User: The target is a YhcH/YjgK/YiaL family protein from an unclassified Prevotella.

Target sequence: MVIDTIENLEKYVSLNPLFKDVVEFIKSNRLDDLEVGKYAIKGADLFVNIQMAKCKSKDIALLETHKKMIDIQIPLSAPETYGYTPLCDLPEAEYNEEKDITKYAGEANTYVTCKPGEFAIFFPQDGHAPCISGEAEIKKAIFKVLA

Starting minibinder: GQEEEEEEKFLKALMIALDEMQDDLEEEEEEAQAAGNSGGAKKLKKKKKFFIKMKKIVRKKLRKVRRKKAKKV

The two are predicted to dock like this:
């Protein structure tokens, strides 16, 4: 898991060959101004979802992992809290190959809050529970990057 | 014991199933809104609230089972 300011995202481009394209997309677009929708950047290998996410309370937010894609999540309208548990602390669970998701019913080990202007990277080994907030909904960007 | 372990396993599976049903309803609601079907979207939002309530009940039961297991250790 990596959490930092957007200005520092370029310091992490060595972690994946497509991260430089994420940095370039953010430099070329004001994410706040993009309409809700899915934007292809490099075919199926890199895209971003701009969404009005429905927020959850901590007590019902589930942990999830992805096997194929890395998440770069960026809250745009208000702070977002993420639950975090590393994969090695998660029980075995059934992988949904079609949706690229495994869900876990356990509560997170740690909670961290990102505000607008910050990002969170969740790799396949990063169990995360997104969309925790007191707001009814928040605007956010979710980059999906081929692992 | 074995009873608490089996109950925890069942409640975890139920929690995941309810979460998946809620996700499916959210997707259907978005599709109904995009198609201009506001009546259908309202019905789906009501069903979604039911699954949110059920997840809260299951979470409370899971916490009780975990507390029982912790006291035995």
């Amino acid at each position: 898991m990596v959490i930092d300011t957007i200005e520092n995202l370029e310091k992490y481009v060595s972690l994946n060959p497509l991260f430089k394209d994420v940095v370039e997309f953010i430099k070329s677009n004001r994410l706040d101004d993009l309409e809700v929708g899915k934007y292809a950047i490099k075919g199926a290998d890199l895209f971003v979802n701009i969404q009005m996410a429905k927020c959850k309370s901590k007590d019902i937010a589930l942990l999830e992992t992805h096997k194929k894609m890395i998440d770069i999540q960026i809250p745009l309208s208000a702070p977002e809290t993420y639950g975090y548990t590393p994969l090695c602390d998660l029980p075995e669970a059934e992988y949904n190959e079609e949706k690229d998701i495994t869900k876990y019913a356990g509560e997170a080990n740690t909670y961290v809050t990102c505000k607008p202007g910050e990002f969170a990277i969740f790799f396949p080994q990063d169990g995360h529970a997104p969309c925790i907030s007191g707001e009814a909904e928040i605007k956010k960007a979710i980059f999906k990057v081929l692992a | 014991g074995q009873e608490e372990e089996e109950e925890e396993k069942f409640l975890k599976a139920l929690m995941i199933a309810l979460d998946e049903m809620q996700d499916d309803l959210e997707e259907e609601e978005e599709e109904a809104q995009a198609a201009g079907n506001s009546g259908g979207a309202k019905k789906l939002k009501k069903k979604k609230k039911f699954f949110i309530k059920m997840k809260k009940i299951v979470r409370k039961k899971l916490r009780k089972v975990r507390r029982k297991k912790a006291k035995k250790v």

Advisor: All structures and effects described here come from computation, not from experiment.

User: What does E26V+K48N+K55R do to the binder?

Advisor: It is predicted to weaken binding. Originally, binder E26 and K48 graze target K54, while binder K55 rests on target I60, near the like charge of target K56. The changed binder cannot be placed reliably, so contacts offer no explanation. The start remains the working design.

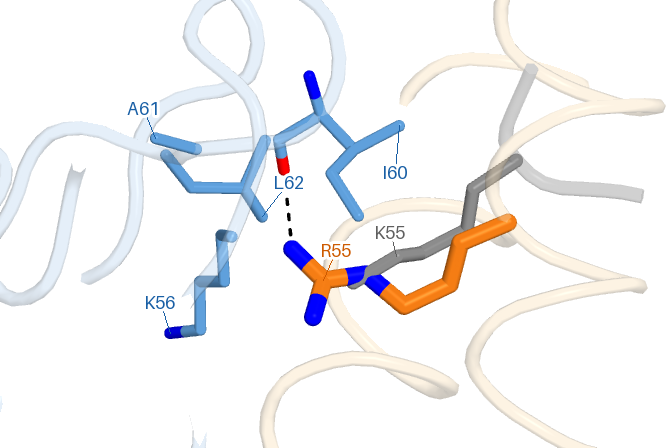
K55R beside target K56 and I60, with the old side chain gray, the new one orange and target residues blue. Only one of the repeated predictions is pictured each time, with dashes for its possible hydrogen bonds; the text follows the consensus of the predictions, so the two can differ.

User: How about K56A+R63I?

Advisor: Predicted affinity falls, and the pair is dropped. Binder K56 lies against target I60, and binder R63 forms a salt bridge with target E107. Removing either could matter, but the new arrangement is uncertain.

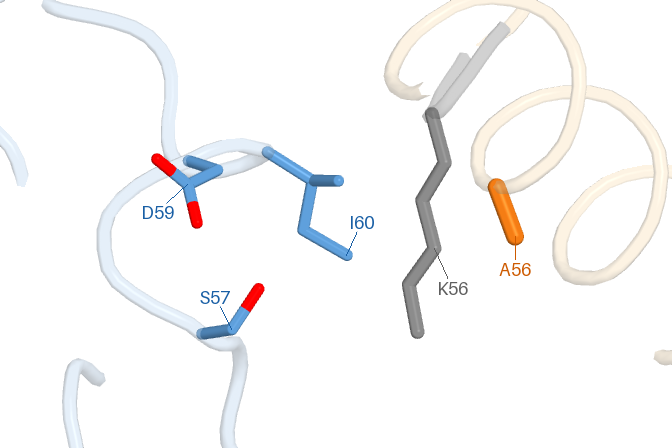
Binder change K56A near target S57, D59 and I60.

User: And K56H alone?

Advisor: This is predicted to improve binding and becomes the working design. Histidine touches target I60, as the lysine does. Its ring may suit that hydrophobic neighbor better, though the contacts show no difference.

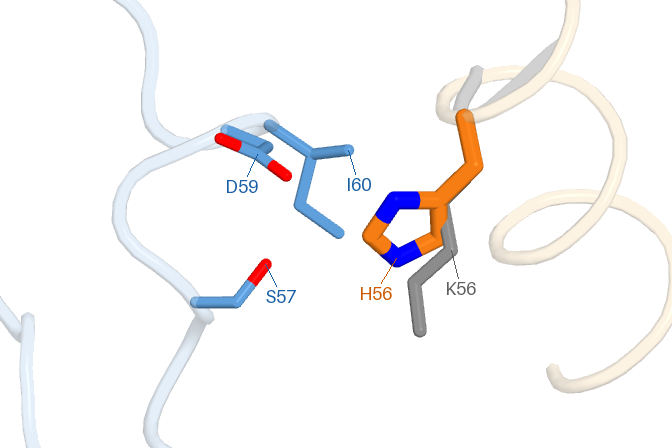
Binder change K56H near target S57, D59 and I60.

User: What happens with E30K+K55M+R66W?

Advisor: Predicted affinity rises, and all three changes are kept. Binder M55 preserves the contact with target I60 while removing a positive charge near target K56. Binder W66 lies against target G106 and E107, whereas R66 has no stable partner in the preceding design. Position 30 only brushes target M52 either way. Less repulsion and added packing are both plausible, but neither is isolated.

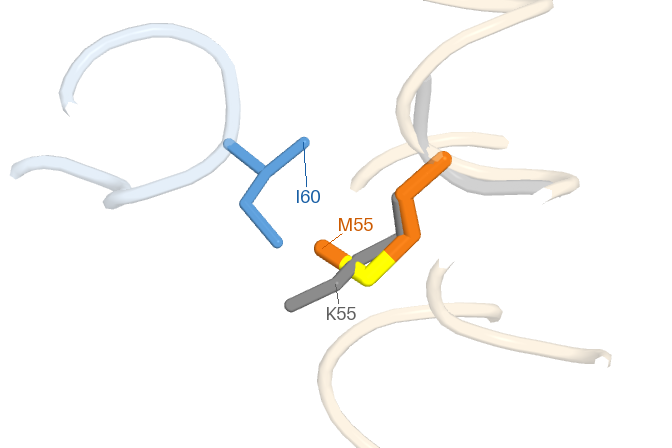
K55M next to target I60.

User: What about I16D+Q22V?

Advisor: It is predicted to impair binding severely and is discarded. Binder I16 leans on target K103, and binder Q22 hydrogen-bonds to target K56. No dependable structure emerges, but aspartate may pack poorly against the lysine's hydrocarbon stem, and valine's side chain cannot hydrogen-bond.

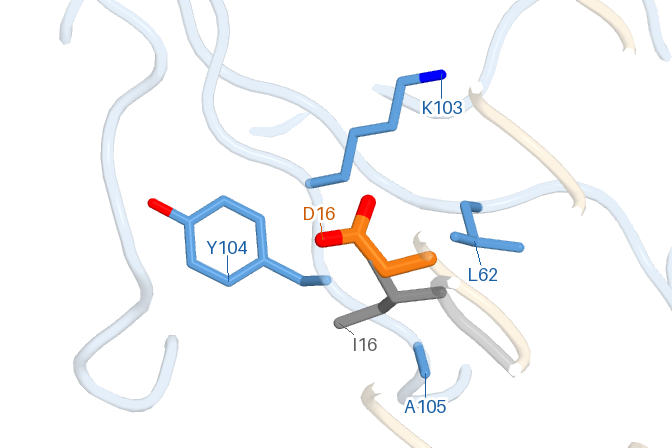
I16D among target L62, K103 and A105.

User: How does R63Y fare?

Advisor: Predicted affinity falls, so R63 stays. The arginine bridges to target D59 and E107, whereas tyrosine finds no lasting partner. Binder R59 also loses its hydrogen bond to the target A105 backbone, though it gains a bridge to target E107. This acidic patch appears to favor a positive side chain at 63.

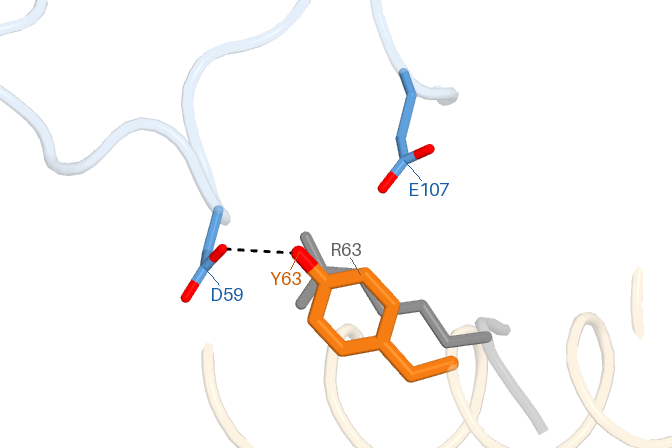
R63Y beside target D59 and E107.

User: And I16K+R59W+R63Q?

Advisor: The set is predicted to weaken binding greatly and is not kept. It replaces the isoleucine against target K103, the arginine that hydrogen-bonds to the backbone of target D59 and A105, and the arginine bridging target D59 and E107. With no trustworthy model of the new complex, the cost cannot be apportioned.

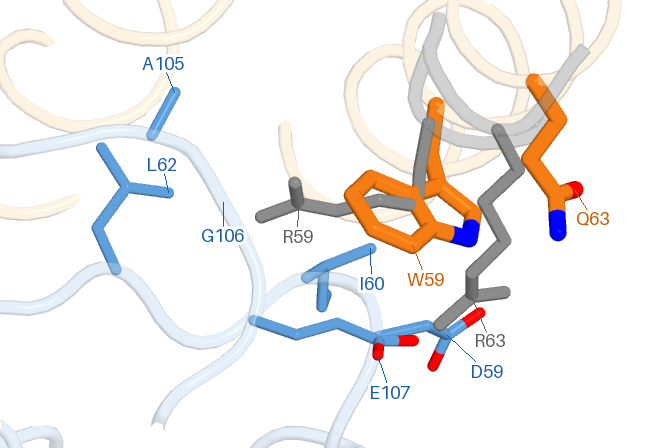
R59W+R63Q near target D59, A105 and E107.

User: What does M15Y+E26L do?

Advisor: Predicted affinity falls sharply, leaving the working design as it is. Binder M15 nestles among target I60, L62 and A105, and binder E26 rests on target K54. Tyrosine may fit poorly, and leucine removes an acid near a lysine, but where they would sit is unclear.

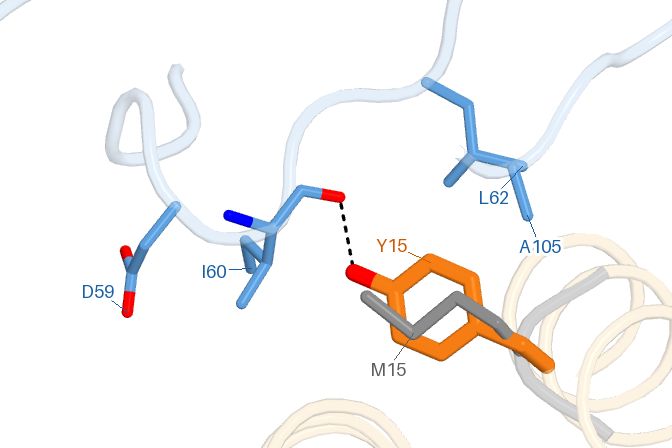
M15Y among target I60, L62 and A105.

User: How about D19H+E26I?

Advisor: This is predicted to impair binding heavily and is set aside. Binder D19 forms salt bridges with target K56 and K103. Histidine gives these up, despite touching target K56 and L62 and hydrogen-bonding to the target I60 backbone. Binder I26 still meets target K54, while binder M15 loses target I60 and L62. Lost charge pairing probably contributes.

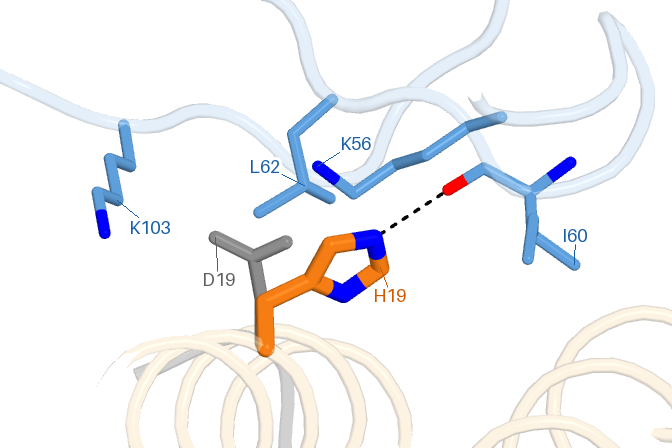
D19H among target K56, I60, L62 and K103.

User: And D19P+D24N?

Advisor: Predicted affinity falls steeply, so neither is kept. Binder D24 only skims target K99. Proline removes the acid between target K56 and K103 and may distort the binder's first helix, making it the likelier cause, although the binder's placement is unresolved.

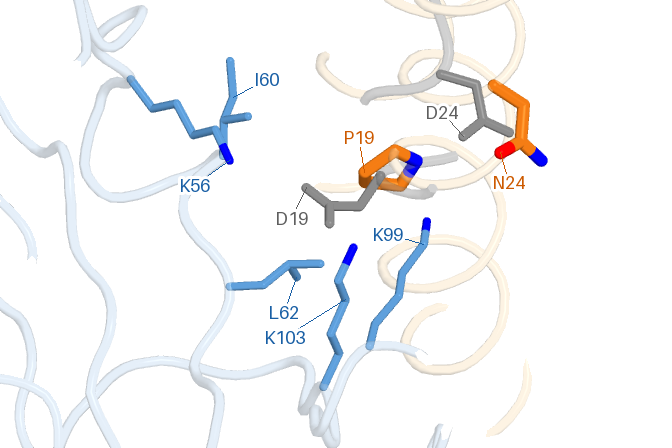
D19P+D24N near target K56, K99 and K103.

User: What comes of E20D+K48E?

Advisor: The pair is predicted to strengthen binding and joins the working design. Binder E20 scarcely reaches target K103, but D20 forms a salt bridge with it. At binder position 48, a like charge near target K54 gives way to another bridge. Better charge matching seems to outweigh the contacts lost elsewhere: binder M15 with target L62 and A105, and binder D23 with target K56.

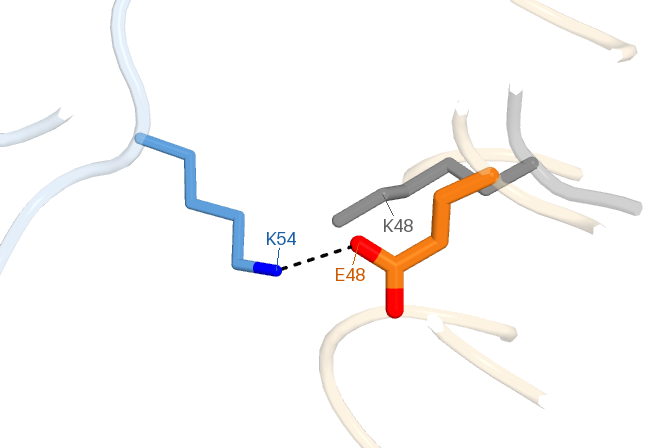
K48E beside target K54.

User: What about D20E+R63M?

Advisor: It is predicted to weaken binding and is dropped. Binder E20 touches target K103 without the salt bridge, and methionine loses the arginine's links to target D59 and E107. Either loss could contribute.

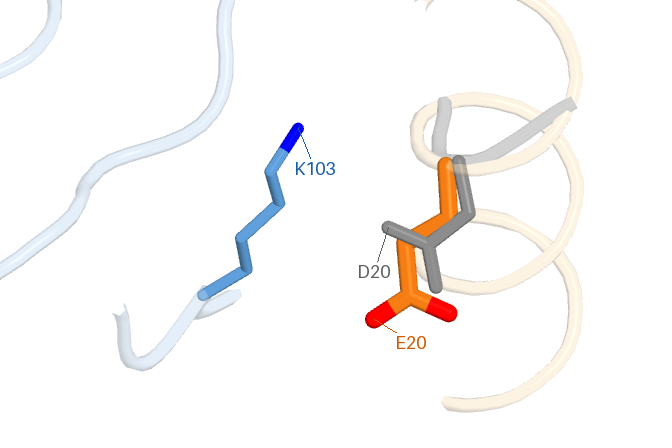
D20E beside target K103.

User: How does K42Q+K43R+I52V compare?

Advisor: Predicted affinity is essentially unchanged, and the working design stands. Binder positions 42 and 43 make no consistent contact before or after. Valine touches target I60 as isoleucine does, suggesting that a slightly smaller hydrophobic residue is tolerated.

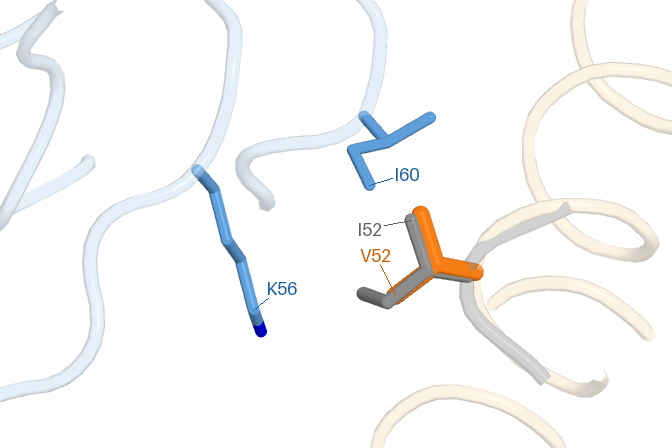
I52V near target K56 and I60.

User: And D19E+I52Y?

Advisor: Predicted affinity falls, so both are left out. Binder E19 retains the bridges to target K56 and K103. Binder Y52 keeps target I60, adding contact with target K56 and a hydrogen bond to the target S57 backbone. These contacts do not explain the decline.

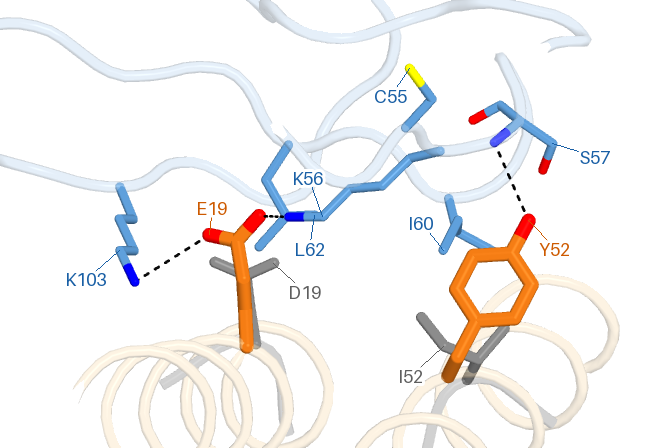
D19E+I52Y near target K56, S57, I60 and K103.

User: What does M15L+K45E+E48T do?

Advisor: It is predicted to impair binding and is not adopted. The salt bridge to target K54 passes from binder position 48 to 45, where the new acid also sits near target E137 and may be repelled. Binder position 15 shifts from target I60 to L62, and binder I52 loses target I60 too.

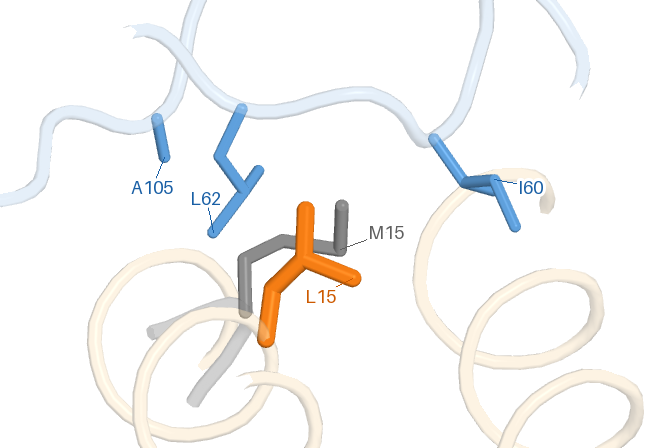
M15L among target I60, L62 and A105.

User: How about E29T+M55E?

Advisor: Predicted affinity falls a long way, and the pair is rejected. Threonine loses the bridge from binder E29 to target K54. Binder E55 gains one to target K56 and still touches target I60, but binder I52 no longer does. Charge beside that hydrophobic residue may be costly, though E29T could also be responsible.

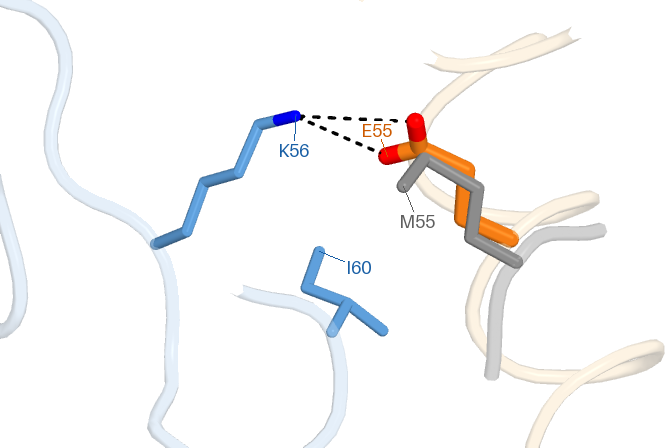
M55E beside target K56 and I60.

User: And M15L by itself?

Advisor: It is predicted to weaken binding, so M15 stays. Leucine again contacts target L62 instead of I60. Despite some new contacts elsewhere, binder R59 loses its hydrogen bond to target A105, and binder W66 loses target E107. Flexible, unbranched methionine may fit this spot better.

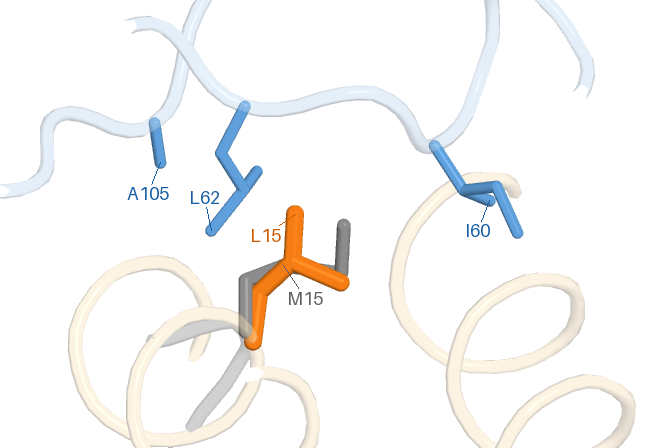
M15L near target I60, L62 and A105.

User: Which design is best overall?

Advisor: The working design carrying E20D+E30K+K48E+K55M+K56H+R66W, a combination predicted to improve binding greatly over the start.

Its sequence: GQEEEEEEKFLKALMIALDDMQDDLEEEEKEAQAAGNSGGAKKLKKKEKFFIKMMHIVRKKLRKVWRKKAKKV

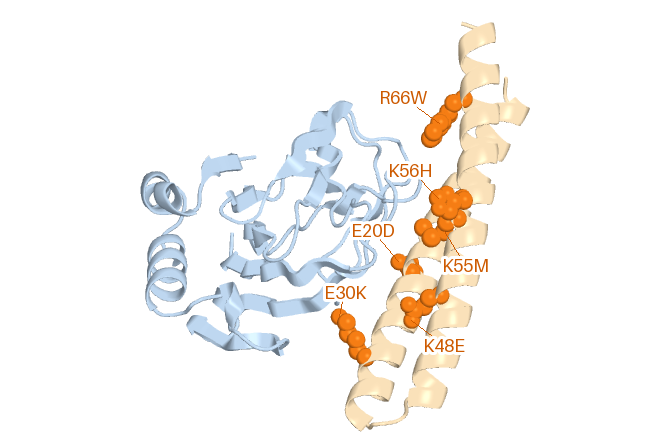
The whole final complex, with the target pale blue, the binder pale orange and side chains that differ from the start as orange spheres.

User: What does this target want from a binder?

Advisor: The predictions favor acids facing its lysines: binder D19 between target K56 and K103, binder D20 and D23 at target K103, binder D24 at target K99, and binder E29 and E48 at target K54.

Around target I60, they favor largely uncharged packing from binder M15, M55, H56 and isoleucine or valine at 52, with binder I16 against target K103. At the acidic patch, they favor binder R59 bonding to the backbone of target D59 and A105, binder R63 bridging target D59 and E107, and binder W66 covering target G106 and E107.

They disfavor replacing binder M15, D19 or R63, or placing charge at binder positions 16 or 55. Only K56H, R63Y and M15L are assessed alone, so the other preferences are inferred from combined changes and modelled contacts.